Biochemist: This site on a bacterial ABM domain-containing protein is mostly helical, with alanine, glycine and aliphatic side chains offering few polar handles. How does a nanobody grip such a surface?

The target is: MLIVTGYMHIDPADLAEFLGALQVLAVATRQRAGNVSYDVAVTDPAAGRLLISERWSDQSALSAHLEAPDTQAFVARWQGRMEGDIRKYDAFNERDLIKR

The starting nanobody is: QWQLVESGGGLVQAGGSLRLSCTASGFTVANVDMGWYRQTAGNEREWVAWILPLNIAVYADSVKGRFTISRDNAKNTVYLQMNSLKPEDTAVYYCAALNVDLELPTVDKYWGQGTPVTVSS

Here is the predicted structure of the unmutated complex.
Amino acid sequence: MLIVTGYMHIDPADLAEFLGALQVLAVATRQRAGNVSYDVAVTDPAAGRLLISERWSDQSALSAHLEAPDTQAFVARWQGRMEGDIRKYDAFNERDLIKR
Amino acid sequence: QWQLVESGGGLVQAGGSLRLSCTASGFTVANVDMGWYRQTAGNEREWVAWILPLNIAVYADSVKGRFTISRDNAKNTVYLQMNSLKPEDTAVYYCAALNVDLELPTVDKYWGQGTPVTVSS
């Protein structure tokens, strides 16, 4: 499993439109084969700071998402207007946080 | 069907205050990103403030500490309280709303007709 997580920054003037566009992409993304979850939250509105958290079954699924026309259109629209510190992790041995 | 009607603009002396109102119809303001913009002749609309769901508010640097955006869900209305007004705040003020329709999908911005504000020195 892949975990993709990190932060994005955007000018606060663009925050509402950026979040709206990202919510549309998120709905489409959650329907994609291999997406386990896709979530975004505003963590510091004054700084235009958002948290993103994604879980993907494998790299092939993540790559297909990154190459999808709607993902590419989103990136093209916001290129140069957003900054990201988003990282990818291989994850193994998924289990409940509390048990056993 | 989404409509926004601004009110509360007028003439005020520098240092004075005004409260702008934006009453919505066709949707409930509680769950919609609402904002204020302003425009002077010959210029693009300038962003002033947003209020997001859960009453999270953000402001342009030029108005921070002087303007407050708020929402009244019972009246389906968003306010812009403008204090310590300066001649530079003279503009037509527009209410804005984002319609995020996840079923279509679309993201559309709606505008009111505007309310003029003049700040005299």

Structural biologist: Every structure here is computed, so every effect on binding is a prediction rather than a measurement. Numbering runs sequentially along each chain, without an antibody scheme. Initially, the binder's CDR1 and CDR2 gather around target Ala16, with CDR2 also reaching Pro45, while CDR3 follows the helix to Val27.

Biochemist: Start with L98T. Tell me whether binding rises.

Structural biologist: No, it is predicted to fall sharply. Leu98 in CDR3 rests against target Ala16 and Glu17, and with threonine no reliable binding arrangement emerges. The shorter, more polar side chain probably covers that patch poorly. Leucine stays.

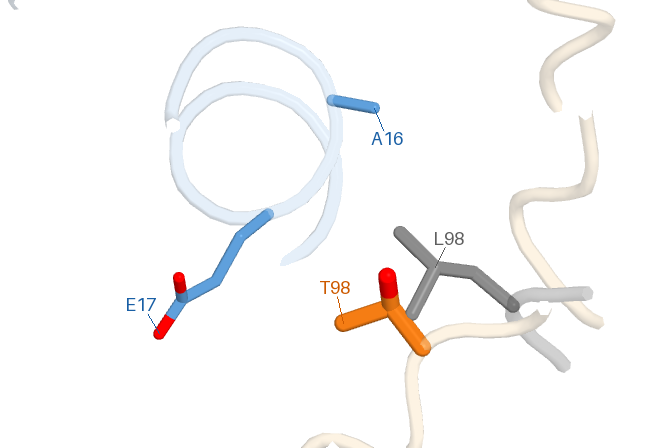
L98T beside target Ala16 and Glu17, with the old side chain gray, the new one orange and target residues blue. Here and below, any dashes link polar atoms that lie close in one sampled model; a bond that most other predictions lack is treated as absent in the text.

Biochemist: Does L52Y reduce binding?

Structural biologist: Yes, predicted binding drops greatly. Leu52 in CDR2 meets target Leu15 and Ala16, whereas the tyrosine variant cannot be placed with confidence. A bulky ring with a hydroxyl may suit this nonpolar spot badly, and the swap is dropped.

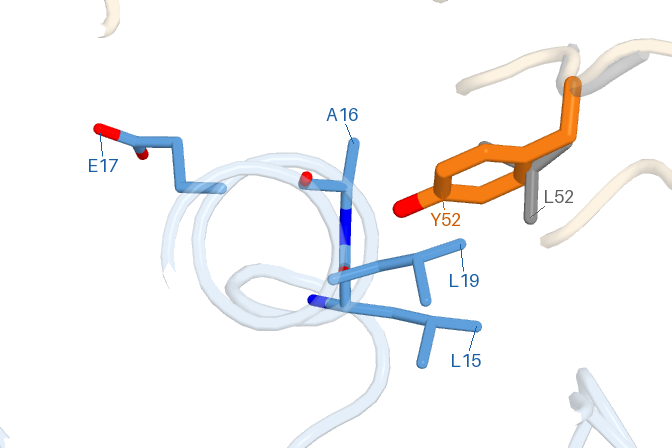
L52Y laid onto the earlier design's pose, with target Leu15, Ala16, Glu17 and Leu19.

Biochemist: Suppose D33F and P53D go in together. What happens?

Structural biologist: Binding would be expected to improve greatly. In CDR1, Asp33 contacts only target Ala16, while phenylalanine reaches Leu19 too. In CDR2, Pro53 has no stable contact, and aspartate grazes target Leu19 and Gln23. Binder Val107 loosens from target Gly20. Replacing a charge with a ring against nonpolar residues plausibly helps, but this step cannot divide the credit. The pair gives the best design so far.

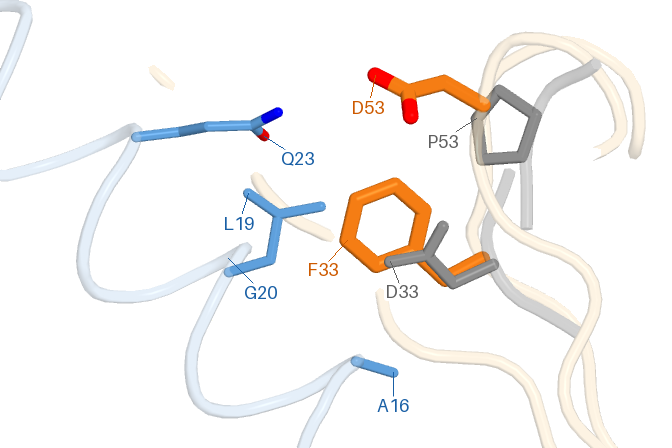
D33F and P53D with target Ala16, Leu19, Gly20 and Gln23.

Biochemist: Would adding P105L give me a better binder?

Structural biologist: Yes, a better one by prediction. Pro105 in CDR3 touches target Val24; leucine spans Val24 and Val27, probably extending the hydrophobic cover by a helical turn. The gain comes although binder Trp50 loses its hydrogen bond to the backbone of target Ala13. This swap joins the best design so far.

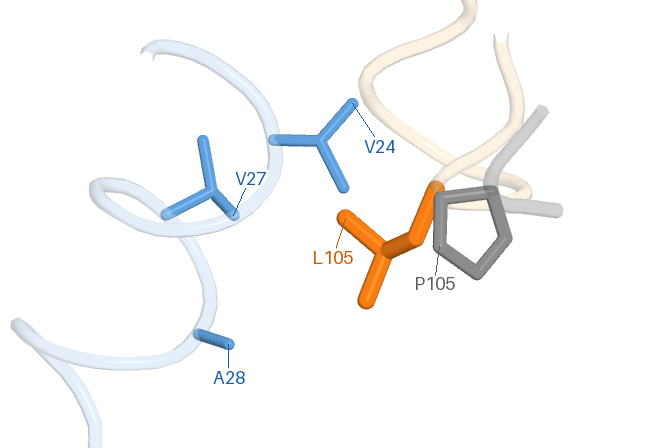
P105L with target Val24, Val27 and Ala28.

Biochemist: On that background, does binding rise after N99Y?

Structural biologist: No, it stays flat in the prediction. Neither asparagine nor tyrosine at this CDR3 position keeps contact with the target, so the ring apparently adds no interface. Asn99 remains.

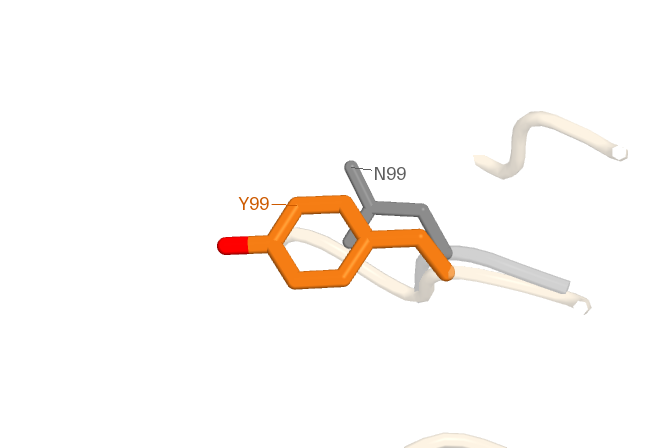
N99Y, with no target residue close enough to draw.

Biochemist: Does D108H weaken binding?

Structural biologist: No, modelled binding holds. The swap removes a negative charge from CDR3, but neither side chain steadily engages the target. It is not carried forward.

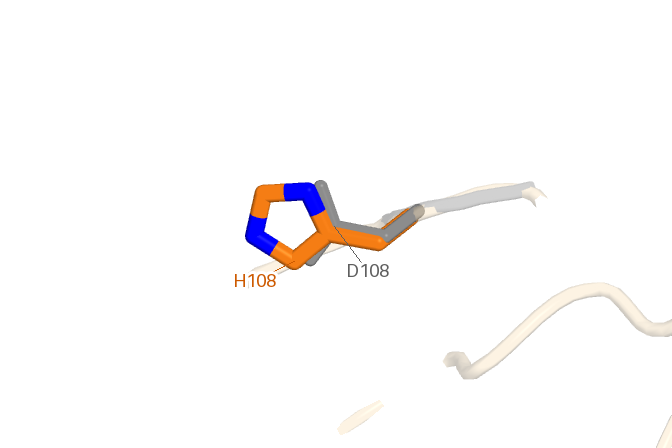
D108H, with no target residue within drawing range.

Biochemist: Suppose V107I is introduced. What follows?

Structural biologist: Little change at all is predicted. Val107 in CDR3 skims target Gly20, Ala21 and Val24, and isoleucine sits more snugly against them. Closer contact brings no evident benefit here, so valine stays.

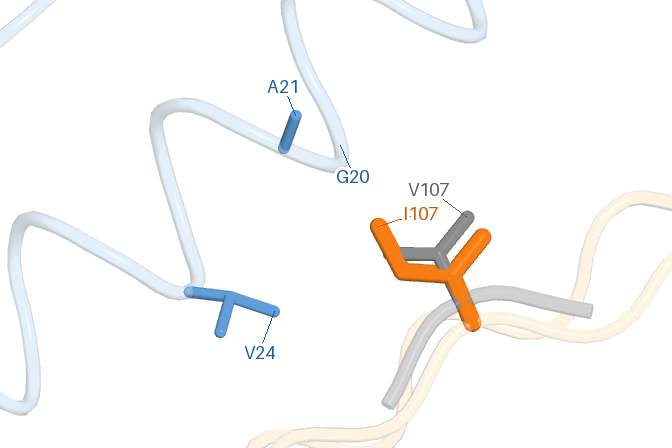
V107I with target Gly20, Ala21 and Val24.

Biochemist: Would ordering W50M with V107F get me a better binder?

Structural biologist: No, a far worse one is expected. Methionine keeps the contact that Trp50 in CDR2 makes with target Ala16. Binder Phe107 lies against target Glu17 and Gly20, replacing valine's light touches. Losing the broad indole may hurt, or the phenyl ring may fit awkwardly; the contacts do not settle which. Neither swap is kept.

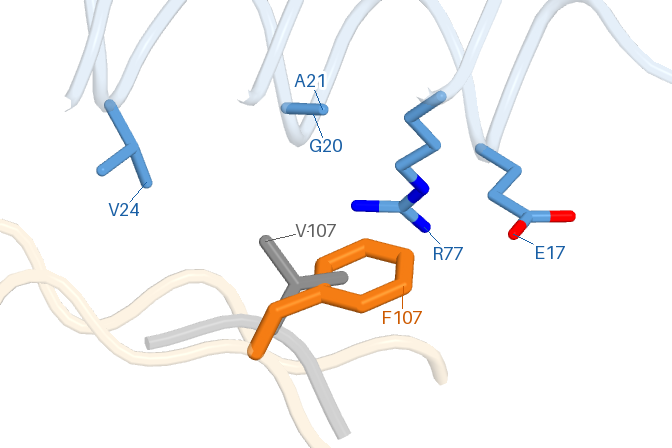
V107F with target Glu17, Gly20, Ala21, Val24 and Arg77.

Biochemist: Tell me whether binding rises after W50I plus V100T.

Structural biologist: No, computed binding falls steeply. Binder Trp50 covers target Ala16, and Val100 in CDR3 covers target Gly20, but the variant finds no convincing placement. One swap shrinks a nonpolar surface and the other brings a hydroxyl to one, so either could be responsible. Both are discarded.

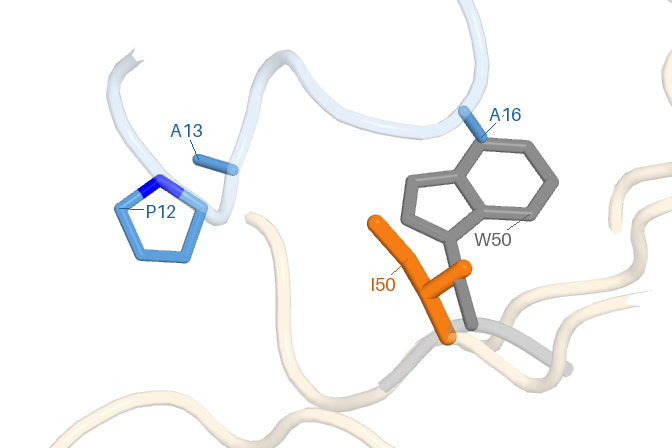
W50I with target Pro12, Ala13 and Ala16.

Biochemist: Do F33W and V58A together reduce binding?

Structural biologist: Yes, the predicted loss is large. Binder Trp33 still meets target Ala16 and Leu19, and Ala58 in CDR2 still meets target Pro45. However, binder Leu52 loses target Leu15, and binder Asp53 loses the hydrogen bond to target Gln23 that it makes in the best design so far. Changing bulk at either position may shift how CDR2 sits. The pair is set aside.

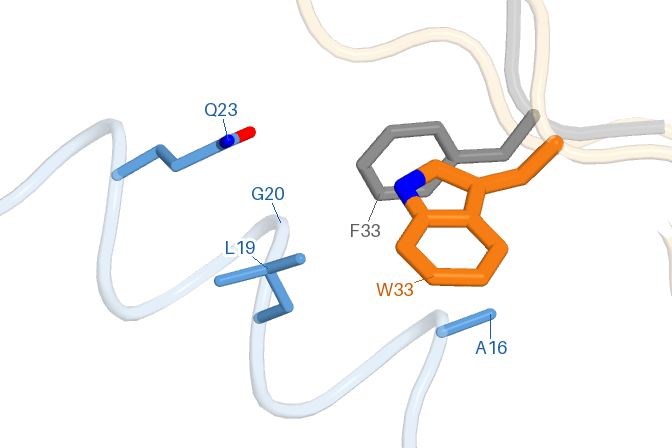
F33W with target Ala16, Leu19, Gly20 and Gln23.

Biochemist: What would happen with L52I and L105I?

Structural biologist: Binding would be expected to weaken. Binder Ile52 keeps target Ala16 but loses Leu15, while binder Ile105 keeps target Val24 but loses Val27. Branching nearer the backbone seems to cost reach, though each swap's share is unknown. Both leucines stay.

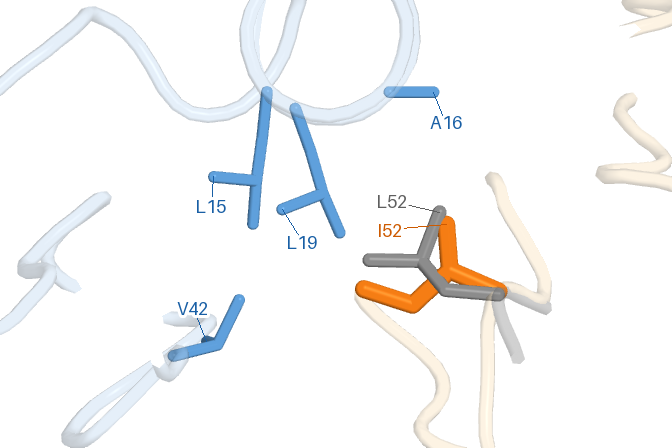
L52I with target Leu15, Ala16, Leu19 and Val42.

Biochemist: Would L104E give me a better binder than I have now?

Structural biologist: No, an equivalent one by prediction. Neither side chain at this CDR3 position has a lasting target contact, which may be why a charge is tolerated. Leu104 is retained.

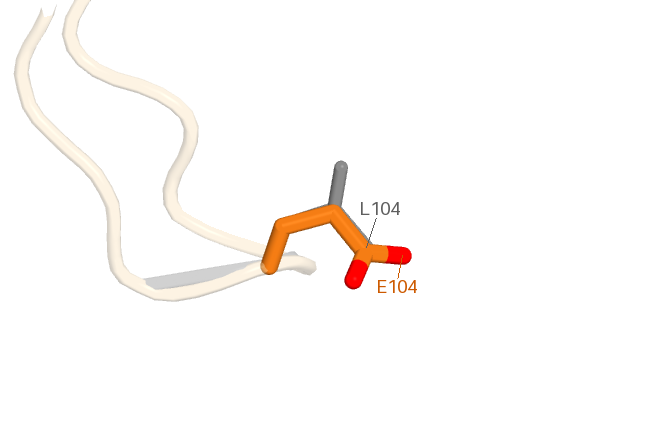
L104E, with no target residue near enough to show.

Biochemist: Does binding go up after F33T?

Structural biologist: No, it is expected to fall. Binder Phe33 covers target Ala16 and Leu19, whereas threonine only brushes Ala16. Binder Trp50 regains its hydrogen bond to target Ala13, but binder Asp53 loses its bond to target Gln23. This step suggests that the ring's coverage matters, and phenylalanine stays.

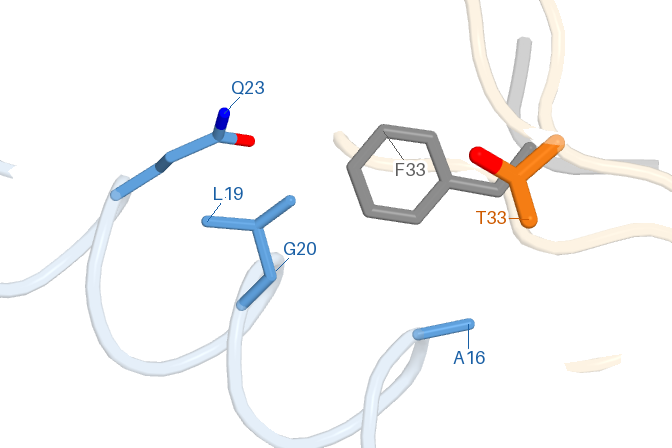
F33T with target Ala16, Leu19, Gly20 and Gln23.

Biochemist: Does W50Y reduce binding?

Structural biologist: Yes, severely in the prediction. Tyrosine preserves tryptophan's contact with target Ala16, adds one with Ala13 and hydrogen-bonds to that residue's backbone. Those contacts do not explain the loss, though the indole's breadth may matter. Trp50 remains.

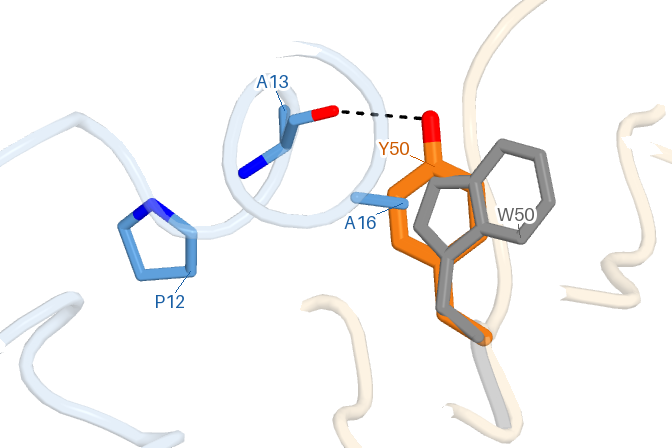
W50Y with target Pro12, Ala13 and Ala16.

Biochemist: Suppose the binder takes L52F. What then?

Structural biologist: Its predicted binding weakens. Like leucine, phenylalanine contacts target Leu15 and Ala16. The hydrogen bond from binder Trp50 to target Ala13 returns, while that from binder Asp53 to target Gln23 disappears, suggesting that the ring nudges CDR2. Leucine is kept.

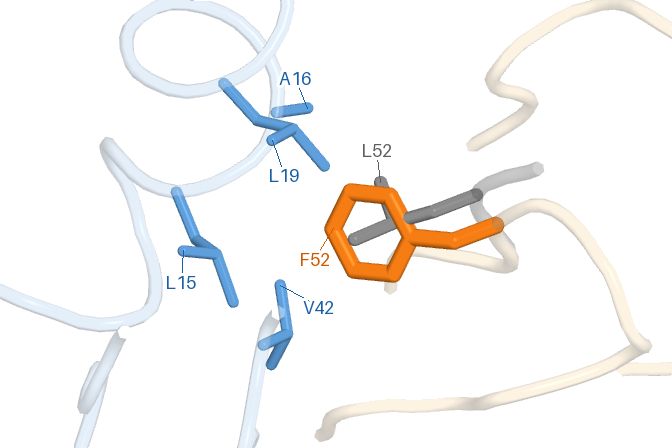
L52F with target Leu15, Ala16, Leu19 and Val42.

Biochemist: Would ordering F33I improve my binder?

Structural biologist: No, it is predicted to be far worse. Isoleucine holds target Ala16 but misses Leu19, and binder Trp50 recovers its bond to target Ala13. Hydrophobicity alone seems insufficient, although the contacts leave unclear why the loss exceeds threonine's. Phe33 stays.

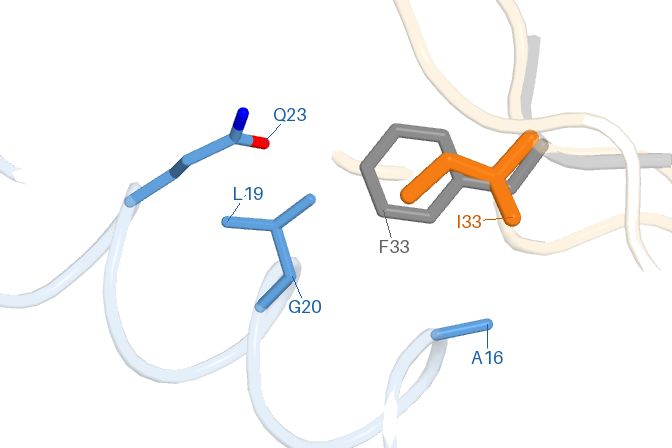
F33I with target Ala16, Leu19, Gly20 and Gln23.

Biochemist: Tell me whether V107L raises binding.

Structural biologist: No, computed binding stays level. Leucine presses on target Gly20 and Ala21, where valine only grazes them and Val24. As with isoleucine, a larger aliphatic group seems merely tolerated, so it is not adopted.

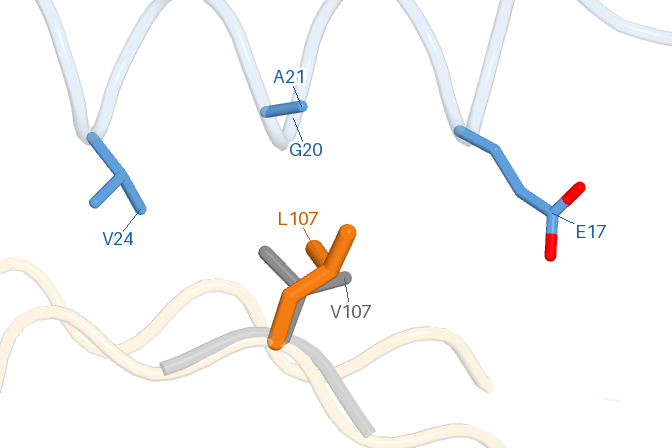
V107L with target Glu17, Gly20, Ala21 and Val24.

Biochemist: Does D53N cost any binding?

Structural biologist: No, binding is predicted to hold. Aspartate's hydrogen bond to target Gln23 gives way to faint contacts with Leu19 and Gln23, while binder Trp50 bonds to target Ala13 again. The charge appears dispensable, or the returning bond compensates. Asp53 is retained.

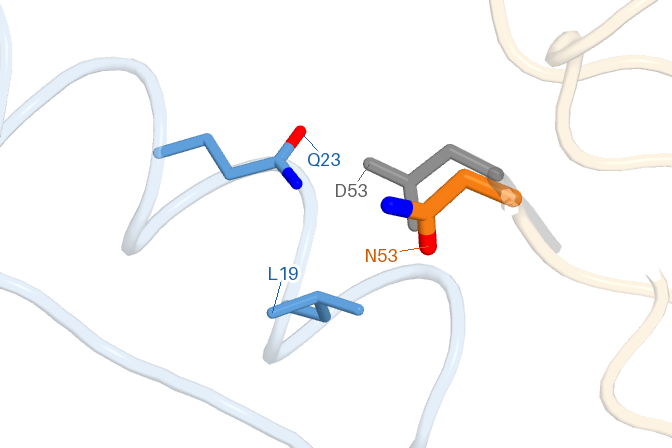
D53N with target Leu19 and Gln23.

Biochemist: Suppose V58M goes in. What happens to binding?

Structural biologist: It is predicted to weaken. Methionine keeps valine's contact with target Pro45 and also reaches Leu15. But binder Leu52 loses that same Leu15, and binder Asp53 loses its bond to target Gln23. The longer chain may displace its neighbor, so valine stays.

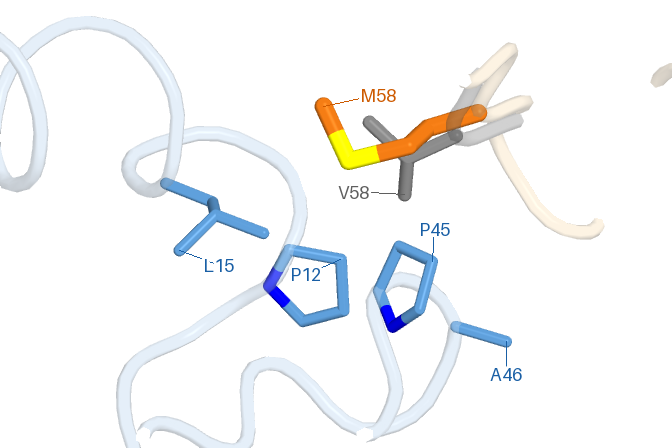
V58M with target Pro12, Leu15, Pro45 and Ala46.

Biochemist: Which design comes out best overall?

Structural biologist: The one carrying D33F, P53D and P105L. It is predicted to bind far better than the start, with moderate confidence in its modelled interface.

Its sequence is: QWQLVESGGGLVQAGGSLRLSCTASGFTVANVFMGWYRQTAGNEREWVAWILDLNIAVYADSVKGRFTISRDNAKNTVYLQMNSLKPEDTAVYYCAALNVDLELLTVDKYWGQGTPVTVSS

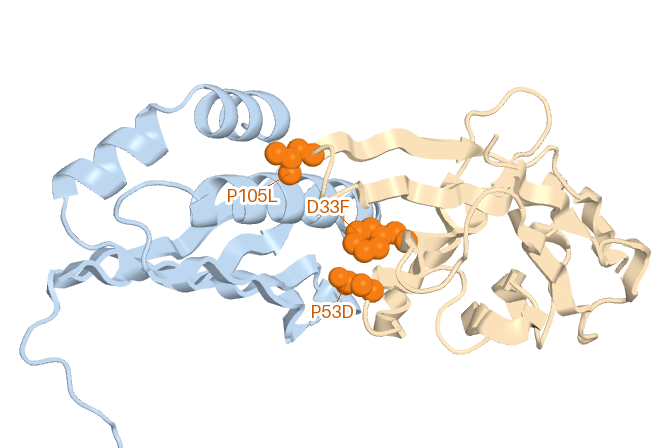
The whole final complex, with the target pale blue, the binder pale orange and side chains that differ from the start as orange spheres.

Biochemist: So what does this target want from a binder?

Structural biologist: The predictions favor closely fitted nonpolar cover along the helix. That means binder Phe33 over target Ala16 and Leu19, binder Trp50 over target Ala16, and binder Leu52 against target Leu15 and Ala16. In CDR3, they favor Leu98 on target Ala16 and Glu17, and Leu105 across target Val24 and Val27. Binder Val100 and Leu102 fill out that strip. At the other end, framework Trp47 meets target Pro12 and Ala13, and binder Ile56 and Val58 meet target Pro45.

Binder position 53 accepts aspartate or asparagine, and 107 accepts valine, isoleucine or leucine. The swaps at 99, 104 and 108, which lack steady contacts, make little difference. The predictions argue against threonine or isoleucine at 33, tyrosine at 50, aromatic rings at 52, methionine at 58 and threonine at 98. They appear to favor the shape of the central side chains over an extra contact or hydrogen bond.